Side-chain edits to a minibinder against Escherichia coli YbcL

This site on the UPF0098 protein YbcL from Escherichia coli consists mostly of loops that mix aromatic rings and prolines with charged side chains and exposed backbone. A binder has to cover the nonpolar groups without cutting the polar ones off from water or hydrogen-bond partners. All structures and binding outcomes here are computed predictions, and none comes from experiment.

Target sequence: FQVTSNEIKTGEQLTTSHVFSGFGCEGGNTSPSLTWSGVPEGTKSFAVTVYDPDAPTGSGWWHWTVVNIPATVTYLPVDAGRRDGTKLPTGAVQGRNDFGYAGFGGACPPKGDKPHHYQFKVWALKTEKIPVDSNSSGALVGYMLNANKIATAEITPVYEIK

Starting 91-residue binder: QEKPKLPVKELDLENLTPAQEDKLIDFQEQAASDMMKLGLTKEERKAYVMDRFGLETEEDLEEYLEFMKNNPKFQLFYKYVMAEDGKWAGP

Backbone model:
């Protein structure tokens, strides 16, 4: 089970397209494309999460959560994380990111911090549905995904503001 | 340089449409960026919010602050405005 992207690579600096727009950051706030393959037997759905464990909150930062991606889908396009959900597969649901809205929120680390790691994960799940809505926290989504996972695949770009 | 205003008293804050919510979220995120460039104290950030959001009285400000405090979509901006040191603990 593996994931690739045309826009991001593990250990590489995010481009400004994937940086937040607001709170001093002037990025495009755009989710990168994701393509996955080698799907485990018994997979009933997929989820996607973006999590920064380096955020100085005591609990990291959930930039994006998406659940209930149909098992027939192995790709999300650029900007799938739109707040209106129009680029997501039918049935997919976005939880509330830690910026406070359902959708993707880009990187915006504190100036002078060591590079933050942004964990883009695709989850293969043994259930068809996770009971998430637009108000579900990243921690709650993460809990449910861990309880139902078969496998995960990850790309972990970095970002810093000098 | 004069920044755009969003007079929130003209909005029904309890019945915002999705488009109105998105505009308000985007405006708040940009206003935070603008305030960070100015290096404002807490009281100066509150005064800045009064000006940019078309709040005319201290009571108007306190009502809007309470709205933000109690709404997850706006709580991050509330916390920034009310922070003693104005620092961004960013993601």
């Amino acid at each position: 089970f593996q994931v690739t992207s045309n826009e991001i690579k593990t250990g590489e600096q995010l481009t400004t397209s994937h940086v937040f727009s607001g709170f001093g950051c002037e990025g495009g706030n755009t989710s990168p494309s994701l393509t996955w393959s080698g799907v485990p037997e018994g997979t009933k759905s997929f989820a996607v999460t973006v999590y920064d464990p380096d955020a100085p909150t005591g609990s990291g930062w959930w930039h994006w959560t998406v659940v209930n991606i149909p098992a027939t889908v192995t790709y999300l396009p650029v900007d799938a994380g739109r707040r209106d959900g129009t680029k997501l597969p039918t049935g997919a649901v976005q939880g509330r990111n830690d910026f406070g809205y359902a959708g993707f929120g880009g990187a915006c680390p504190p100036k002078g911090d060591k590079p933050h790691h942004y964990q883009f994960k695709v989850w293969a799940l043994k259930t068809e549905k996770i009971p998430v809505d637009s108000n579900s926290s990243g921690a709650l989504v993460g809990y449910m995904l861990n309880a139902n996972k078969i496998a995960t695949a990850e790309i972990t770009p970095v970002y810093e503001i000098k | 340089q004069e920044k755009p205003k969003l007079p929130v008293k003209e909005l029904d804050l309890e019945n915002l449409t999705p488009a109105q919510e998105d505009k308000l979220i985007d405006f708040q995120e940009q206003a935070a960026s603008d305030m960070m460039k100015l290096g404002l104290t807490k009281e100066e950030r509150k005064a800045y919010v009064m000006d940019r959001f078309g709040l005319e009285t201290e009571e108007d400000l306190e009502e809007y602050l309470e709205f933000m405090k109690n709404n997850p979509k706006f709580q991050l901006f509330y916390k920034y405005v009310m922070a003693e040191d104005g620092k961004w603990a960013g993601p």

Each mutant is made from and compared with the working design, the best so far, and its edits carry forward only where stated. Residues belong to the binder unless marked as the target's.

Mutant 1. Leucine 76 to phenylalanine and tryptophan 88 to phenylalanine are expected to give a much weaker binder. Leu76, in helix 4, originally lies against target Phe23, Trp61 and Phe99, while Trp88, in the C-terminal loop, meets target Phe23 and Cys108. The mutant cannot be placed reliably, so crowding by the larger Phe76 is only a possible cause.

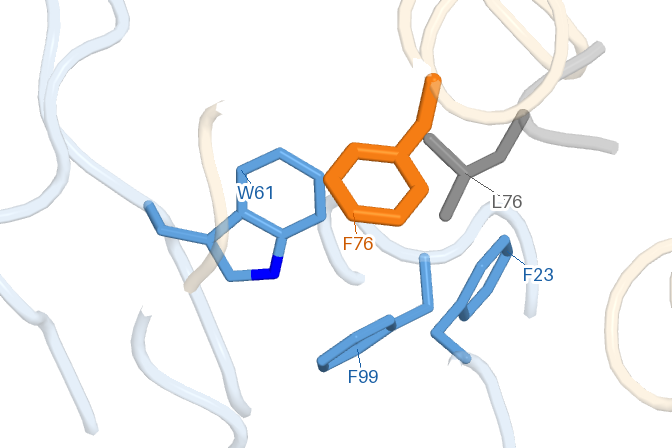
Leucine 76 to phenylalanine, with the old side chain gray, the new one orange, and target Phe23, Trp61 and Phe99 blue. Throughout, dashed lines are the polar contacts of just the one model drawn; the text counts only contacts that most of the models share.

Mutant 2. With the loop edits proline 72 to aspartate and alanine 89 to leucine, a weaker binder is expected. Asp72 keeps proline's contact with target Arg96 and adds a salt bridge, and Leu89 leans more firmly on target Pro56. These gains do not explain the decline, which might reflect the loss of proline's rigidity.

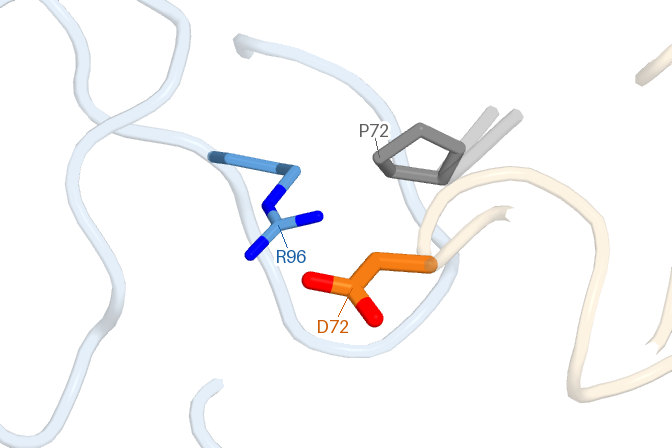
Proline 72 to aspartate beside target Arg96.

Mutant 3. Glutamate 29 to serine, methionine 36 to threonine and tryptophan 88 to tyrosine leave predicted binding about the same. In helix 1, Ser29 loses target Phe20 but keeps the backbone hydrogen bond to target Phe23 and adds a bond to target Ser21. Thr36 shifts from target Phe23 to target Gly24, and Tyr88 only grazes the former. The new contacts may offset the lost packing.

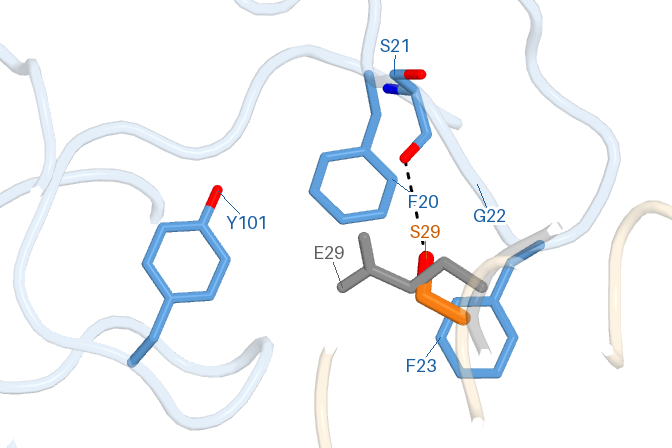
Glutamate 29 to serine near target Phe20, Ser21 and Phe23.

Mutant 4. Serine 33 to threonine with tryptophan 88 to phenylalanine is expected to make a weaker binder. Thr33, in helix 1, preserves serine's hydrogen bonds to the backbone of target Phe23 and Gly24. Phe88 keeps target Phe23 but gives up target Cys108, having no ring NH to bond to its backbone. Leu76 also leaves target Phe99. Either edit could be responsible.

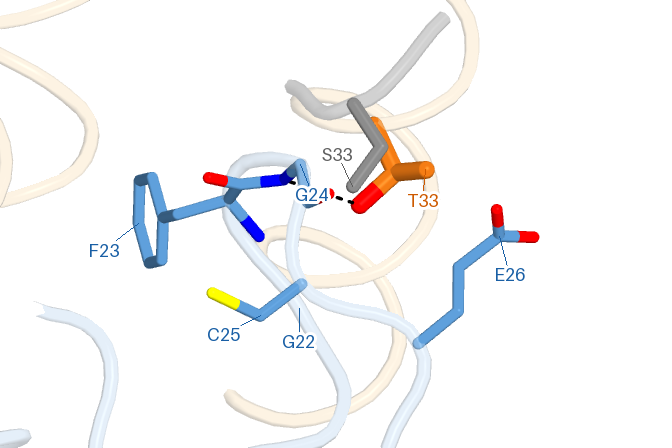
Serine 33 to threonine along the target loop from Gly22 to Glu26.

Mutant 5. Glutamate 10 to lysine, glutamate 29 to glutamine and glutamine 30 to glutamate yield what is expected to be a stronger binder, the new working design. Like glutamate, Gln29 rests on target Phe20 and Phe23 and keeps its backbone hydrogen bond; positions 10 and 30 make no lasting contact. The contacts leave the gain unexplained, though a neutral amide may be easier than a carboxylate to bury against aromatic rings.

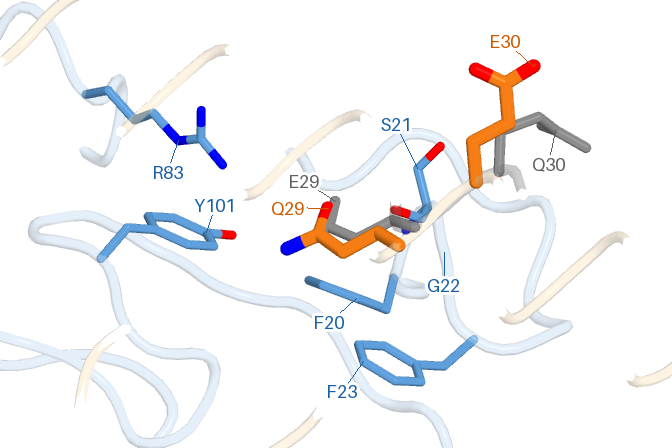
Glutamate 29 to glutamine and glutamine 30 to glutamate, with target Phe20, Ser21 and Phe23.

Mutant 6. Glutamine 29 to valine, lysine 73 to glutamine and glycine 90 to tryptophan produce a design expected to bind much more weakly. No dependable bound arrangement emerges. Valine may cover target Phe20 and Phe23 poorly, the hydrogen bond from Lys73 to target Asn135 may be lost, or tryptophan may not fit where glycine skims target Cys108 and nearby prolines.

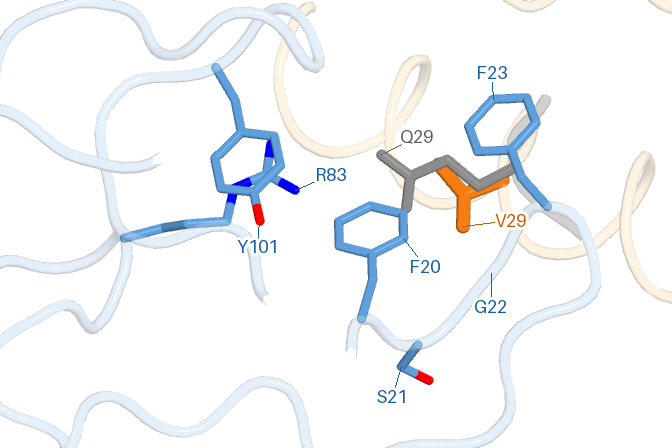
Glutamine 29 to valine near target Phe20, Phe23 and Tyr101.

Mutant 7. After tryptophan 88 to methionine and glycine 90 to phenylalanine, the binder is expected to be weaker. Phe90 reaches target Phe23, but Met88 holds none of tryptophan's contacts, and Pro91 leaves target His63 and Cys108. The new ring apparently does not compensate for these losses along the terminal loop.

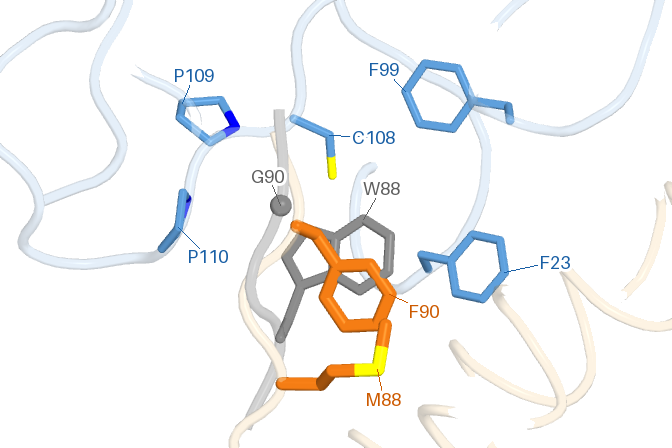
Glycine 90 to phenylalanine and tryptophan 88 to methionine, with target Phe23, Phe99 and Cys108.

Mutant 8. Aspartate 22 to glutamate, lysine 73 to asparagine and alanine 89 to leucine give a much weaker predicted binder. Glu22, in helix 1, retains the salt bridge to target Arg83, Asn73 exchanges target Asn135 for target Arg96 and Gly100, and Leu89 adds no firm contact. The cost may lie elsewhere, since Leu76 loses target Phe99 and Pro91 loses target Cys108.

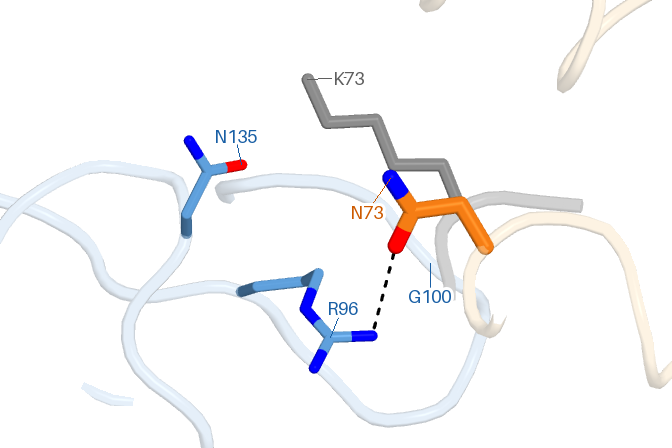
Lysine 73 to asparagine among target Arg96, Gly100 and Asn135.

Mutant 9. The design with arginine 45 to lysine, leucine 76 to methionine and tryptophan 88 to phenylalanine is expected to be a weaker binder. Position 45, in helix 2, is outside the interface, and Met76 keeps leucine's aromatic partners. Phe88 and Pro91 both lose target Cys108. Methionine's greater flexibility may carry a cost, but its effect is not isolated.

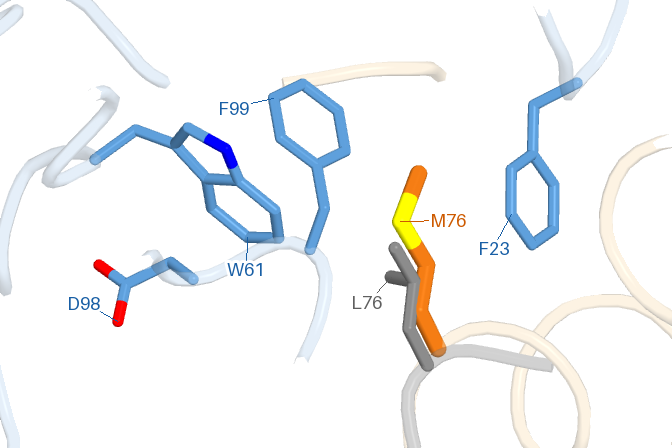
Leucine 76 to methionine beside target Phe23, Trp61 and Phe99.

Mutant 10. Glutamate 14 to aspartate, glutamate 66 to asparagine and tryptophan 88 to phenylalanine are expected to give a slightly stronger binder, and all are kept. Neither loop position 14 nor position 66 in helix 3 engages the target. Phe88 again keeps target Phe23 and loses target Cys108, so the contacts offer no clear reason for the gain. The earlier declines with Phe88 may owe more to its companion edits.

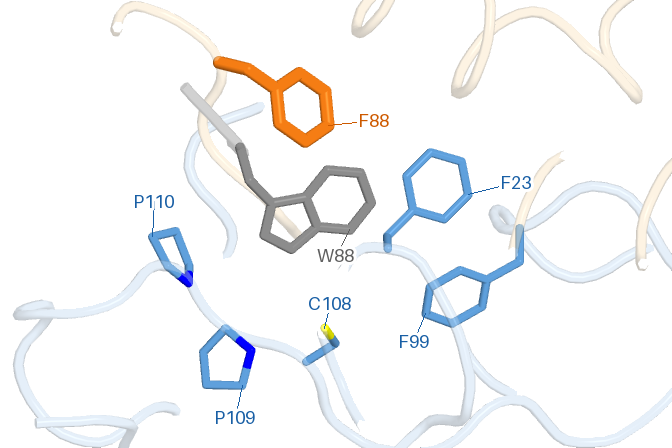
Tryptophan 88 to phenylalanine near target Phe23 and Cys108.

Mutant 11. With glutamine 29 to aspartate, methionine 36 to lysine and leucine 76 to methionine, the expectation is a much weaker binder. All three original residues press against target Phe23, and the mutant has no trustworthy placement. Two new charges beside that ring would plausibly be costly to strip of water.

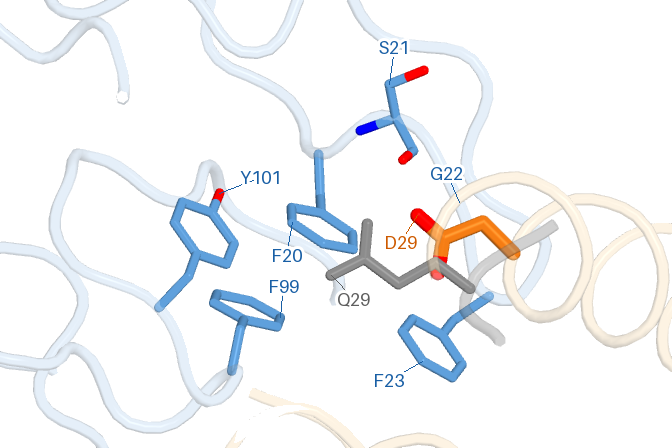
Glutamine 29 to aspartate near target Phe20, Phe23 and Phe99.

Mutant 12. Alanine 19 to glutamate and glutamate 43 to alanine make little difference to expected binding. These positions, in helices 1 and 2, have no persistent target contact before or after, which fits the outcome. Contacts shift elsewhere, with Phe88 leaving target Phe23 and Pro72 settling against target Arg96.

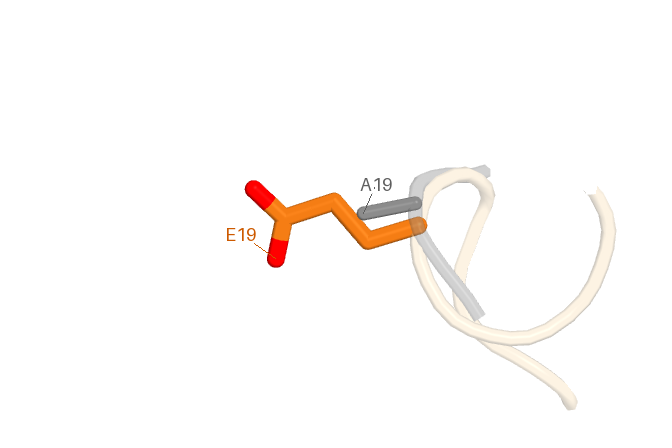
Alanine 19 to glutamate, with no target residue near enough to draw.

Mutant 13. Proline 72 to aspartate, phenylalanine 77 to methionine and proline 91 to methionine are expected to make the binder much weaker. Asp72 forms no salt bridge this time, and Met77, in helix 4, largely loses phenylalanine's contact with target Phe23. Met91 keeps target Trp61 and Phe99 and adds a backbone hydrogen bond to target Cys108. Losing an aromatic contact and two backbone-restraining prolines may outweigh that bond.

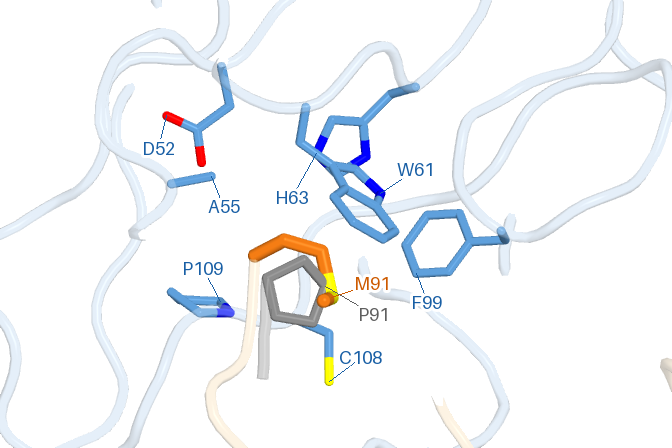
Proline 91 to methionine among target Trp61, Phe99 and Cys108.

Mutant 14. Aspartate 14 to glutamate, isoleucine 25 to leucine and methionine 68 to leucine give a binder of similar predicted strength. Leu25, in helix 1, lies against target Tyr101 as isoleucine does, suggesting that either aliphatic shape serves. The other two positions remain off the interface.

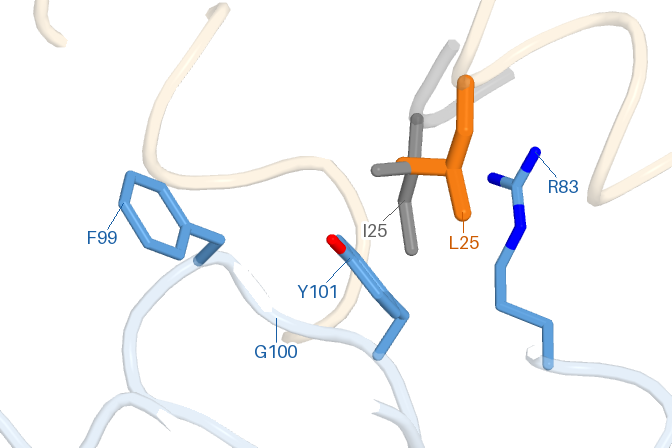
Isoleucine 25 to leucine beside target Arg83 and Tyr101.

Mutant 15. Following proline 72 to lysine and glycine 90 to methionine, binding is expected to be roughly unchanged. Met90 reaches target Phe20, Phe23, Phe99 and Cys108, whereas glycine only skims the surface. However, Lys72 brings a like charge against target Arg96, and Asp22 loses its salt bridge to target Arg83. These effects may cancel.

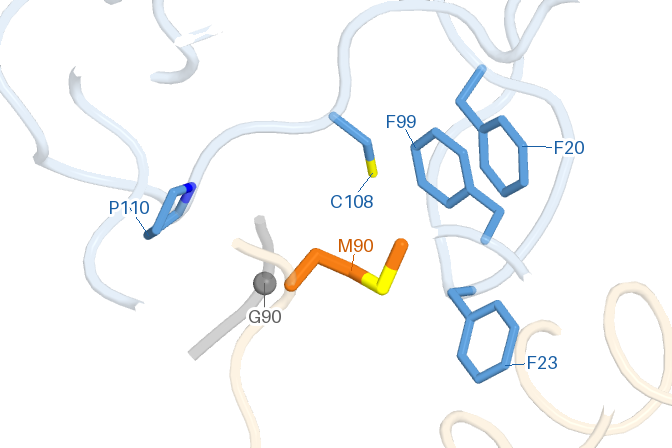
Glycine 90 to methionine among target Phe20, Phe23, Phe99 and Cys108.

Mutant 16. Methionine 36 to tyrosine, leucine 76 to isoleucine and alanine 89 to leucine result in a much weaker predicted binder. Tyr36 loses target Phe23, Ile76 loses target Phe99, and Leu89 loosens against target Pro110. All three replacements offer ample nonpolar surface, so shape seems to matter as well as hydrophobicity.

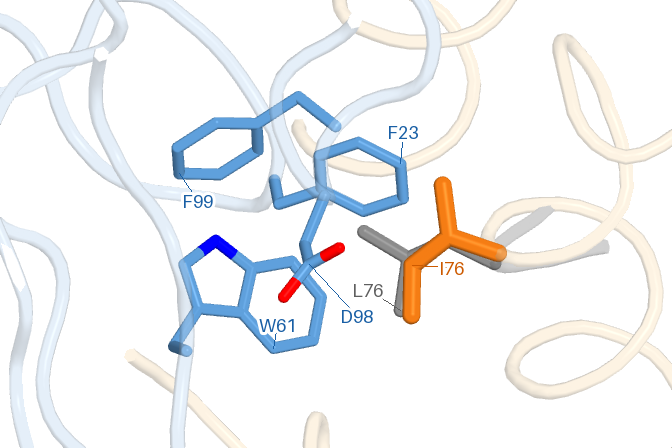
Leucine 76 to isoleucine beside target Phe23, Trp61 and Phe99.

Mutant 17. Serine 33 to asparagine, leucine 76 to methionine and phenylalanine 77 to leucine are expected to yield a weaker binder. Positions 76 and 77 keep their partners, and Asn33 adds a hydrogen bond to the backbone of target Cys25. Yet Gln29 loses its backbone bond to target Phe23 and Ile25 leaves target Tyr101, perhaps because the larger Asn33 displaces helix 1.

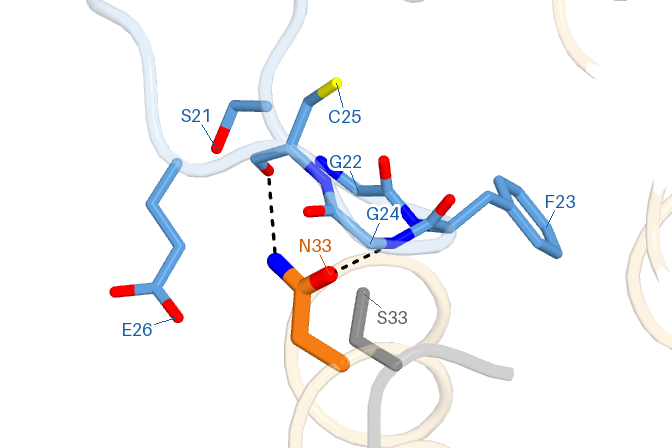
Serine 33 to asparagine along the target loop from Ser21 to Glu26.

Mutant 18. With alanine 89 to phenylalanine and glycine 90 to methionine, the design is expected to be a slightly stronger binder, and both edits are retained. Phe89 spans target Pro56 and Pro110, where alanine meets only the latter, and Met90 repeats its contacts from mutant 15. Aromatic faces pair well with proline rings, which may help, although neither edit is tested alone.

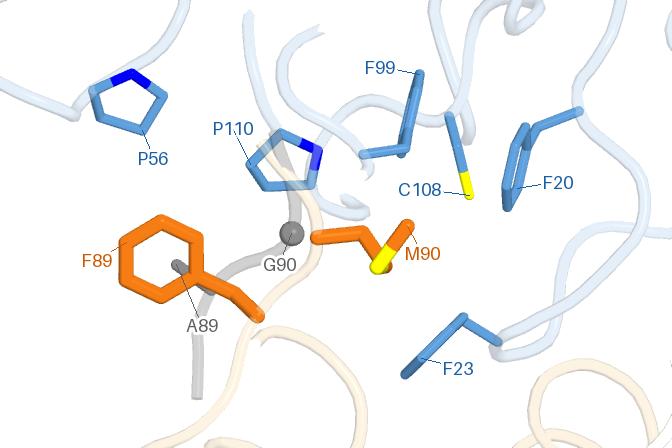
Glycine 90 to methionine and alanine 89 to phenylalanine, with target Phe23, Pro56, Phe99 and Pro110.

Mutant 18, which also carries the edits of mutants 5 and 10, is the best design overall and is expected to be a much stronger binder than the start. Its interface is predicted with confidence.

Final sequence: QEKPKLPVKKLDLDNLTPAQEDKLIDFQQEAASDMMKLGLTKEERKAYVMDRFGLETEEDLEEYLNFMKNNPKFQLFYKYVMAEDGKFFMP

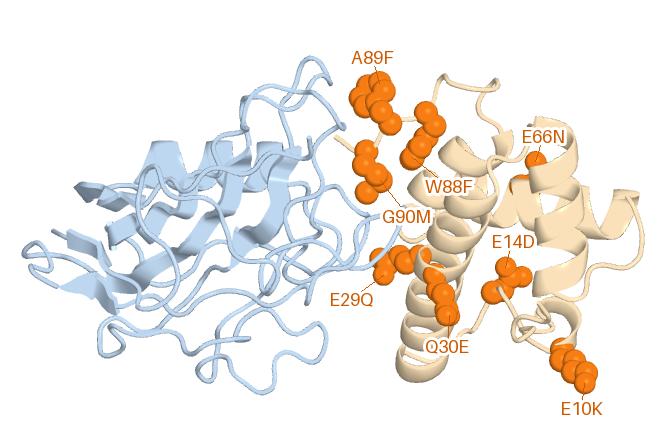
The final complex, with the target pale blue, the binder pale orange, and side chains that differ from the start as orange spheres.

The predictions favor a binder that surrounds target Phe23 with uncharged side chains: Gln29, Ala32 and Met36 from helix 1, Leu76 and Phe77 from helix 4, and Phe88 and Met90 from the terminal loop. That loop does best with aromatic rings at 88 and 89, the latter against target Pro56 and Pro110, a flexible nonpolar chain at 90, and Pro91 against target Trp61. Helix 1 also supplies an aliphatic residue at 25 for target Tyr101, a small hydroxyl at 33 for the target's loop backbone, and salt bridges from Asp22 and Asp26 to target Arg83 and from Lys37 to target Glu26.

The predictions disfavor mutants that add charges around target Phe23, enlarge Ser33, replace Leu76 or Phe77, or place aspartate at 72, leucine at 89 or an aromatic ring at 90. Because every mutant combines several edits, these preferences are inferred from patterns and are not established for single residues.